# Substitutions in a minibinder against a CheW-like protein

The binder covers a surface made of strands, short helical stretches and loops on a CheW-like domain-containing protein from Sedimenticola sp. All structures and outcomes here come from computational prediction, with no experimental confirmation.

Target sequence: MTQANEIRAVLIPINSGLLLLPNASVAEIVGYLEPEGQVNSPDWLLGMVSWRGQEVPLVCFDSLIGKPPEKRGVRARIAICNAIGKNPPRPYIAMLAQSIPRLARVTEEVIEADPEPQELGEAVIEQVLVKGENAWIPDFDKVEPLVEMALSQTDG

Starting minibinder, 68 residues: MSESEEDLSEEERRRREARRFFNKLPEPFREYILKVLIKFGVSEEKLEKMDNGEKALYTMKVLNNANQ

Co-folded model of the target and the binder:
Amino acid sequence: MTQANEIRAVLIPINSGLLLLPNASVAEIVGYLEPEGQVNSPDWLLGMVSWRGQEVPLVCFDSLIGKPPEKRGVRARIAICNAIGKNPPRPYIAMLAQSIPRLARVTEEVIEADPEPQELGEAVIEQVLVKGENAWIPDFDKVEPLVEMALSQTDG
Amino acid sequence: MSESEEDLSEEERRRREARRFFNKLPEPFREYILKVLIKFGVSEEKLEKMDNGEKALYTMKVLNNANQ
């Protein structure tokens, strides 16, 4: 049954706030998997994780936007997200979650633009309030090239 | 007379509700949703030809049914 007045979404907890994605953008939520680190990679690219026989880059979004990361606790999860590029070289990007992501029904009554947005850089396309909680919409058009650039700069 | 008023009213109501909702989303979130539609195979050319009501209903159909 298609609902005409809501978007089903996922709220992904990170240390500095919440990420908001349409539920369709999240392929799977899995338990924390230790990434294979990349030599000379930036702090926000934790490495590659193996998921369903594919290597998926794991991003710490806190670090990507210049915020202090939190050490991984026992509650950490990984959100495997679909890349949105037309022909992306990697179909998935994983986001580190501080705890279990939550499902949310986004209606016009529960979402509004944040009247006092922070300076979070280009990796956040919009800052919103969802039922009064601050949430940030990641800009995958910016994140995807950053990931590819970081991966292409292997150790020399 | 091609269609009953009740049948058209239900589909038209859903389309109008979807359009109202979609137009009230913050614009950057709306744009992100449209990019997700492109990921699921909708061409940018097709989206440019859709009005906001068509985009909204198609978005709800695709996004809310893509993940159970």

Each step tests one or two substitutions in the parent, the best design so far. Substitutions are always in the binder, and the residues they contact belong to the target. The starting design has no reliably predicted position on the target, so its contacts are unknown.

## Step 1: Lys61Glu

Lys61Glu reverses a charge in the binder's fourth helix. Predicted binding is essentially unchanged, the placement remains uncertain, and the parent stays.

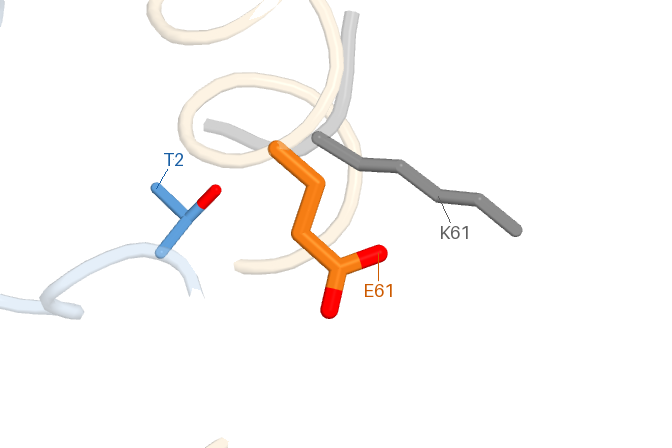
Lys61Glu with target Thr2, showing the old side chain in gray, the new one in orange and target residues in blue. The close-ups each come from a single predicted structure, whose polar contacts are dashed; only those that persist from model to model count as bonds in the text.

## Step 2: Pro26Asp

Pro26Asp puts an acid in the loop between the first two helices. The variant underperforms in silico and is dropped. Aspartate loosens a backbone that proline constrains, but there are no trustworthy contacts to explain the result.

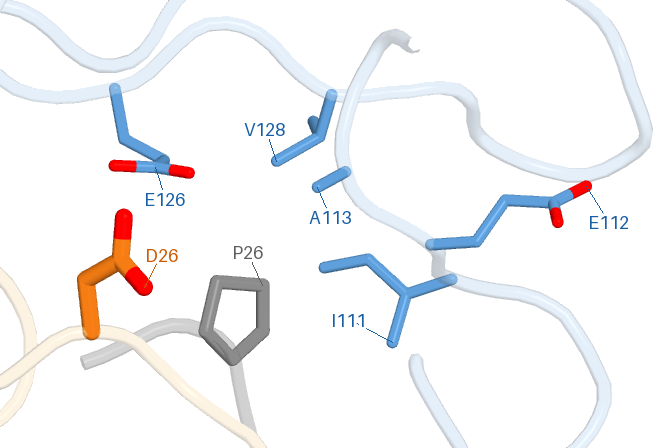
Pro26Asp with target Ile111, Glu112, Ala113, Glu126 and Val128.

## Step 3: Glu17Leu and Leu25Ala

Glu17Leu makes a first-helix position hydrophobic, while Leu25Ala shortens a side chain in the following loop. The predicted effect is negative, and neither is kept. With the complex still ill defined, the cause is unclear.

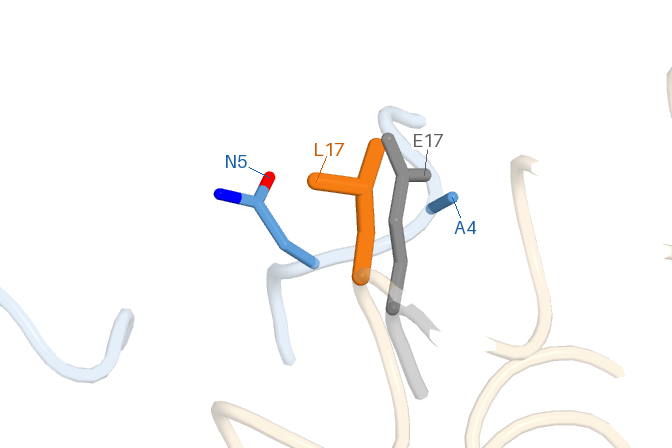
Glu17Leu with target Ala4 and Asn5.

## Step 4: Phe21Met and Lys61Glu

Phe21Met exchanges a first-helix ring for a flexible hydrophobic chain, alongside a repeat of Lys61Glu. The pair performs about like the parent in silico and is not adopted. Neither design docks convincingly, so this says little about position 21.

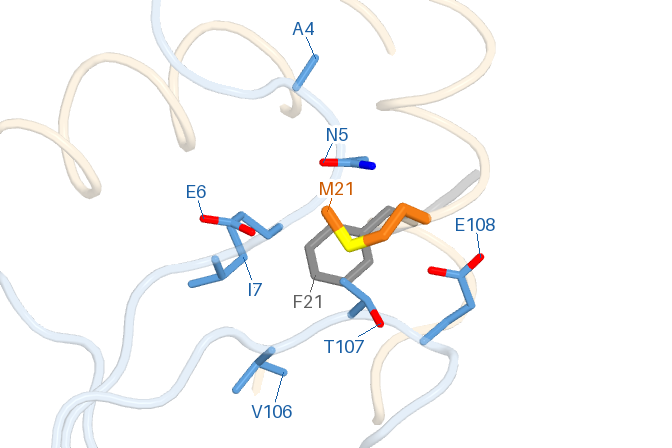
Phe21Met with target residues Ala4 to Ile7 and Val106 to Glu108.

## Step 5: Glu17Val

Glu17Val replaces the first-helix acid with a small, branched side chain. The predicted effect is neutral, no dependable interface appears, and the starting design remains the parent.

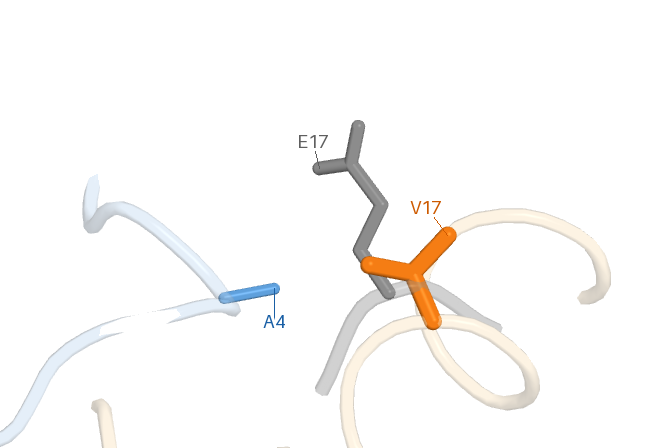
Glu17Val with target Ala4.

## Step 6: Ile33Leu

Ile33Leu moves the branch point of a hydrophobic side chain in the second helix. This is predicted to improve binding greatly, and the variant becomes the parent. The binder now has a defined position, with Leu33 against Ile7 and Pro22. The two side chains have the same size, so shape probably matters: leucine branches farther from the backbone, which suits a helix and may fit this nonpolar patch better.

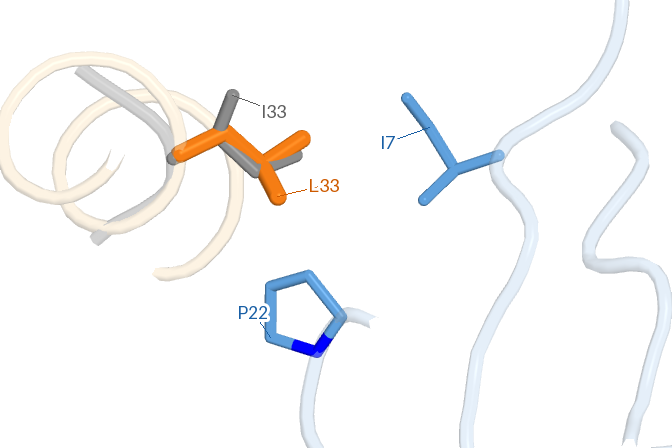
Ile33Leu with target Ile7 and Pro22.

## Step 7: Ala18Pro and Phe21Tyr

Both substitutions fall in the first helix, where Ala18 grazes Ala4 and Phe21 lies against Asn5 to Ile7 and Val106 to Glu108. Together they are predicted to destabilize the complex, and they are discarded. Pro18 rests on Ala4, and Tyr21 keeps most of the ring's contacts while hydrogen bonding to the backbone of Ile7 and Val106. Binder Asn64 loses Ile7. Proline may distort the helix, or the hydroxyl may be costly to bury; the pair cannot separate these explanations.

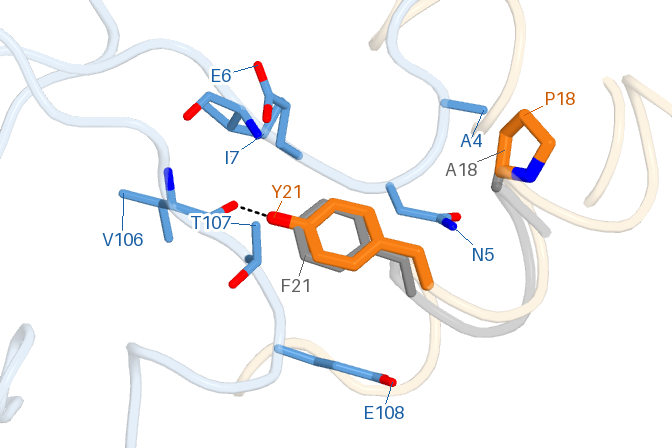
Phe21Tyr and Ala18Pro with target residues Ala4 to Ile7 and Val106 to Glu108.

## Step 8: Ala66Gly

Ala66Gly removes a methyl group that touches Ala24 from the binder's tail. The parent outperforms this variant in silico and is retained. Gly66 makes no lasting contact, and binder Leu63 also leaves Ala24. A small side chain and a stiffer backbone probably help hold the tail in place.

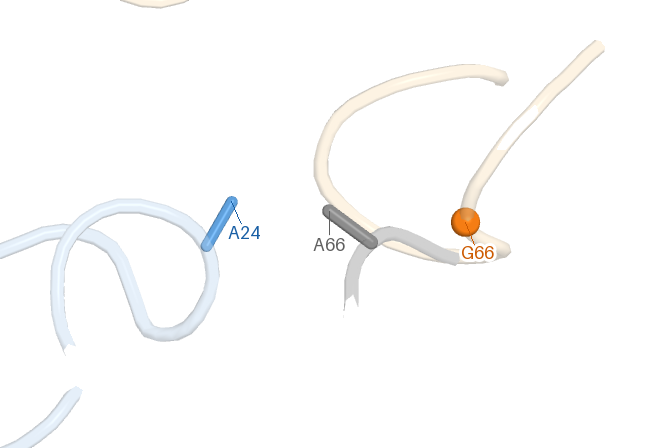
Ala66Gly with target Ala24.

## Step 9: Glu27Lys and Lys39Phe

In the second helix, Glu27 has no persistent target contact, and Lys39 touches Ala83. Replacing them with lysine and phenylalanine has a positive predicted effect, and both carry forward. Lys27 also stays clear of the target, while Phe39 spreads over Asn82, Ala83 and Ile84. Binder Met60 gains Asn5 and Glu6, although Lys24 loses its salt bridge to Glu108 and Lys35 loses Ile84 and Asp141. The ring's wider coverage is a plausible cause, but neither substitution is tested alone.

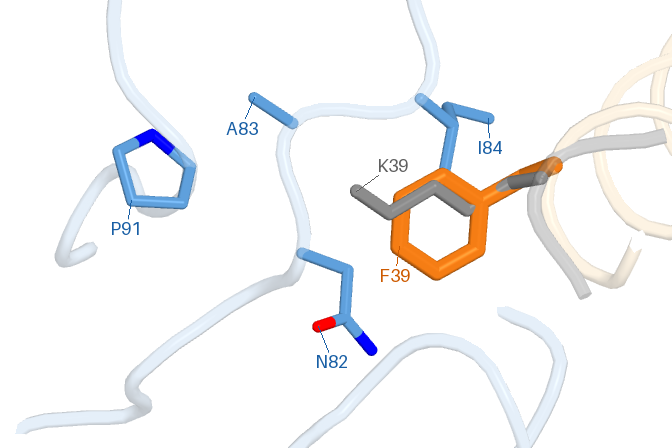
Lys39Phe with target Asn82, Ala83, Ile84 and Pro91.

## Step 10: Leu33Phe and Ala66Asp

Leu33Phe enlarges the side chain on Ile7 and Pro22, and Ala66Asp puts a charge at the contact with Ala24. The pair is predicted to impair binding severely and is rejected. The binder no longer has a reliable placement. Crowding by the ring or an acid against a nonpolar group could be responsible.

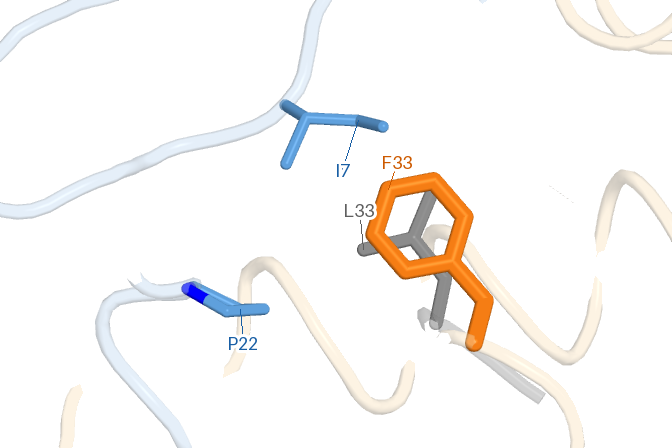
Leu33Phe with target Ile7 and Pro22.

## Step 11: Pro28Gly

Pro28Gly removes a ring that rests against Glu126 near the start of the second helix. The variant outperforms the parent in silico and replaces it. The backbones of Gly28 and binder Phe29 now hydrogen bond to Glu126, and Phe29 gains Ile7 and Val106. Unlike proline, glycine has a backbone NH, and its small size probably lets the helix end approach the acid.

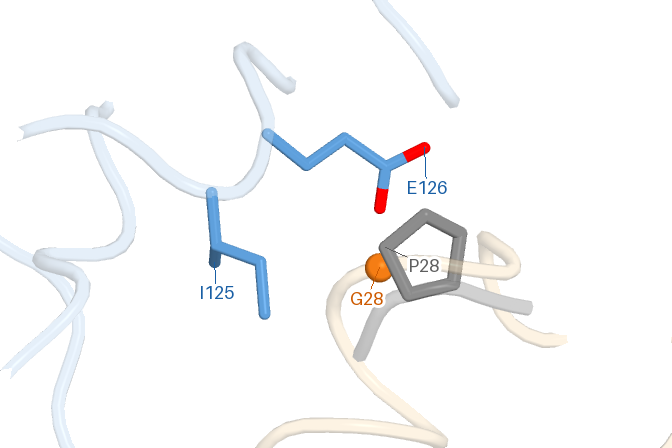
Pro28Gly with target Ile125 and Glu126.

## Step 12: Phe21Asn

Phe21Asn puts a small amide in place of the ring that covers Asn5 to Ile7, Thr107 and Glu108. The predicted effect is strongly negative, so phenylalanine stays. Asn21 reaches only Asn5 and Glu108. Binder Leu25 picks up Glu108, but Val36 loses Ser25 and Asn64 loses Arg8. The site appears to need a large, mostly nonpolar side chain that reaches Ile7.

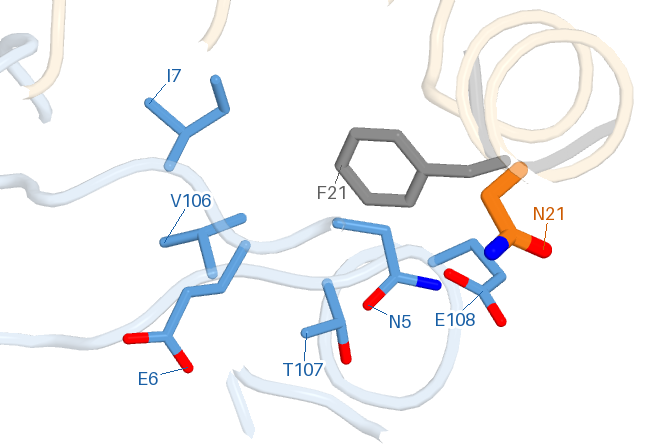
Phe21Asn with target residues Asn5 to Ile7 and Val106 to Glu108.

## Step 13: Met60Asn

Met60, in the fourth helix, lies along Asn5 and Glu6. Changing it to asparagine is predicted to destabilize the complex markedly, and the parent stands. Asn60 touches Ala4 and hydrogen bonds to the Glu6 backbone, while binder Tyr32 bonds to Ser25 and Asn67 to the Asn23 backbone. These bonds apparently cannot replace methionine's packing, and asparagine is also a poorer helix former.

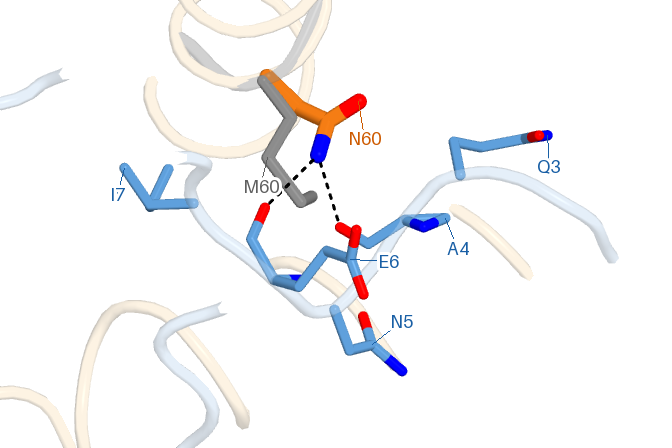
Met60Asn with target residues Gln3 to Ile7.

## Step 14: Tyr32Phe and Leu63Glu

Tyr32Phe removes the hydroxyl from a second-helix ring touching Pro22, Ile84, Ile137 and Phe140, while Leu63Glu puts an acid at a fourth-helix contact with Ala24. The pair is predicted to improve binding and forms the new parent.

Phe32 keeps those neighbours and adds Leu21, Ser25, Ile125 and Pro138. Glu63 lies against Ile7, Pro22 and Ala24, hydrogen bonds to the backbone of Asn23 and Ala24, and bonds to Asn23 through its own backbone. Binder Phe29 and Val36 gain Pro22, Val36 leaves Ser25, and Glu44 forms a salt bridge with Lys86. The plain ring may settle deeper into a hydrophobic pocket, and the acid may cap the short target helix beginning at Asn23. Their separate contributions are unknown.

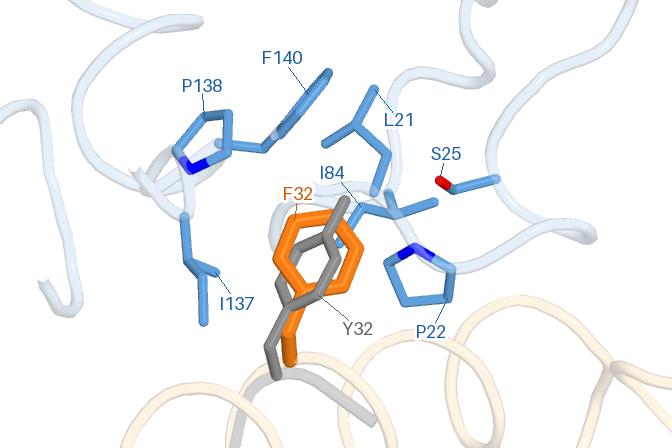
Tyr32Phe with target Leu21, Pro22, Ser25, Ile84, Ile137, Pro138 and Phe140.

## Step 15: Asn64Phe

Asn64, in the fourth helix, touches Arg8 and hydrogen bonds to the backbone of Glu6 and Arg8. Phenylalanine here leaves predicted binding about level and is not adopted. The ring retains only the packing on Arg8, suggesting that the hydrogen bonds add little or that the ring compensates.

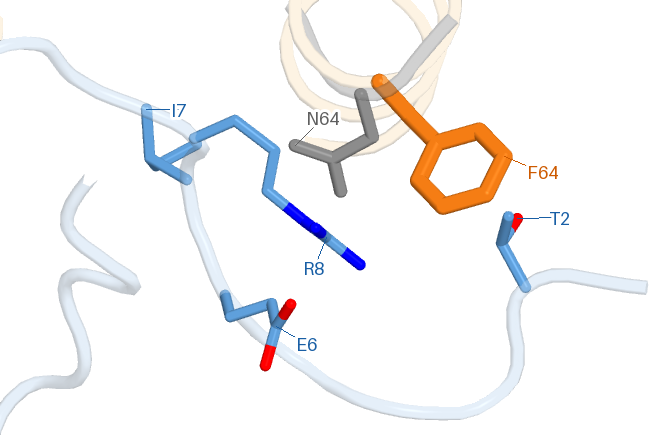
Asn64Phe with target Thr2, Glu6, Ile7 and Arg8.

## Step 16: Asn64Ser

Asn64Ser shortens the same side chain beside Glu6 and Arg8. In silico the variant roughly matches the parent, which is kept. Ser64 only brushes Arg8, and binder Thr59 loses Ile7. Since both a large and a small replacement are tolerated, Asn64's hydrogen bonds seem dispensable.

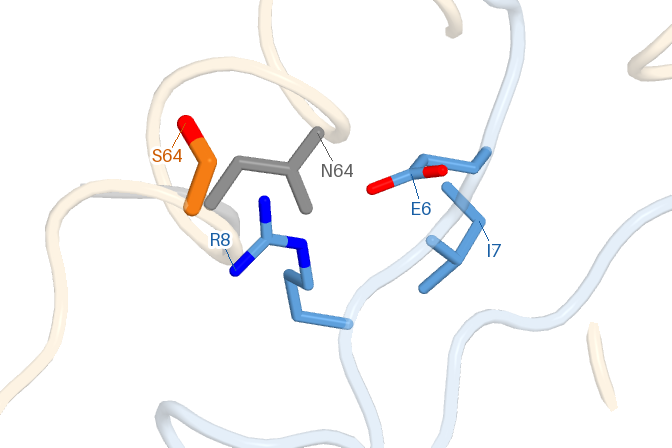
Asn64Ser with target Glu6, Ile7 and Arg8.

## Step 17: Lys35His and Thr59Ile

In this parent, second-helix Lys35 touches Ile84 and Asp141 and forms salt bridges with Asp139 and Asp141; fourth-helix Thr59 touches Ile7. With histidine and isoleucine in their places, the design underperforms in silico and is set aside. His35 keeps Ile84 and hydrogen bonds to Asp141, but the salt bridges disappear. Ile59 still meets Ile7. Binder Glu63 shifts toward Arg8, losing Pro22 and its own backbone's bond to Asn23, and Glu44 loses Lys86. Shorter, largely neutral histidine probably suits the aspartates less well, though Ile59 could also contribute.

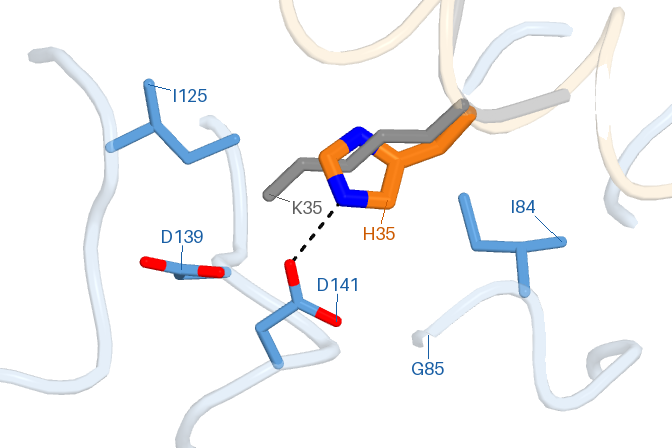
Lys35His with target Ile84, Gly85, Ile125, Asp139 and Asp141.

## Step 18: Glu63Asn and Ala66Ser

Glu63Asn removes the charge from the residue spanning Ile7 and Pro22 to Ala24, and Ala66Ser adds a hydroxyl beside Asn23 and Ala24. The predicted effect is negligible, and neither is carried forward. Asn63 hydrogen bonds to the backbone of Arg8, Asn23 and Ala24 and lies against Pro22 to Ala24. Ser66 touches Ala24 and bonds to Asn23 through its backbone, while binder Val36 loses Pro22 and Thr59 loses Ile7. Hydrogen bonding may matter more than charge at position 63.

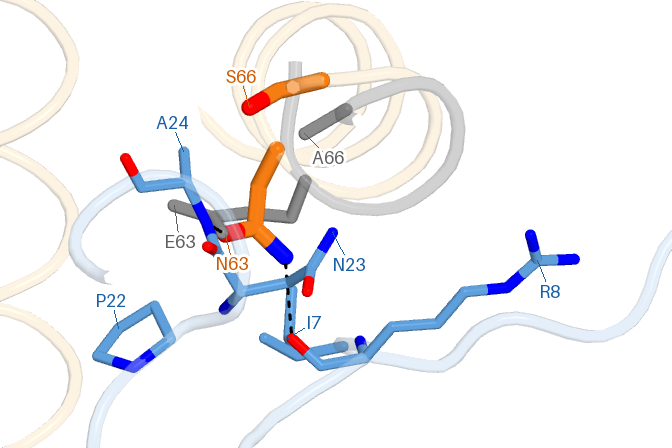
Glu63Asn and Ala66Ser with target Ile7, Arg8, Pro22, Asn23 and Ala24.

## The resulting design

The best design is the one from step 14, carrying Glu27Lys, Pro28Gly, Tyr32Phe, Ile33Leu, Lys39Phe and Leu63Glu. It far outperforms the starting design in silico, and its interface is predicted with confidence.

Final sequence: MSESEEDLSEEERRRREARRFFNKLPKGFREFLLKVLIFFGVSEEKLEKMDNGEKALYTMKVENNANQ

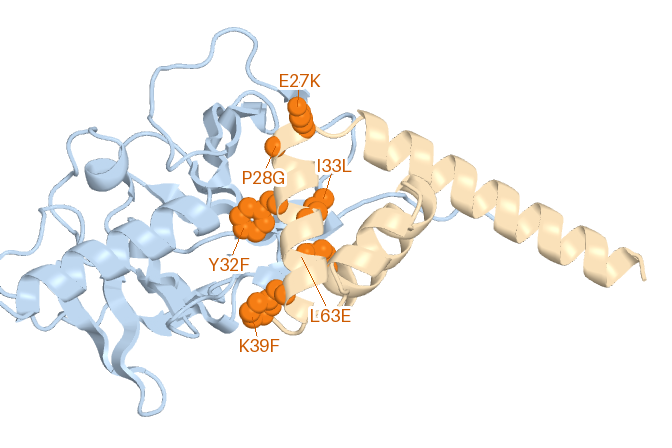
The whole final complex, with the target pale blue, the binder pale orange and side chains that differ from the start as orange spheres.

## What this target wants from a binder

The predictions favor a hydrophobic core centred on target Ile7, Pro22 and Ile137, covered by binder Phe29, Phe32 and Leu33. Leucine at 33 has the clearest support. Around this core, they favor a large nonpolar side chain at binder position 21 and methionine at 60, both along the target's N-terminal segment. Binder Pro26 sits by target Ile111 and Val128, and Phe39 covers target Asn82 to Ile84, although Phe32 and Phe39 are each introduced only as part of a pair.

The favored polar contacts are specific: glycine at binder position 28 to expose backbone to target Glu126, glutamate or asparagine at 63 for the backbone of target Asn23 and Ala24, and probably lysine at 35 for target Asp139 and Asp141. Binder position 66 suits a small side chain, while 64 is permissive.

The predictions argue against isoleucine at 33, asparagine at 21 or 60, proline at 28, glycine at 66 and aspartate at 26. Phenylalanine at 33, aspartate at 66, proline at 18 and histidine at 35 are suspect from paired substitutions only. On this surface, extra hydrogen bonds are not expected to make up for lost packing.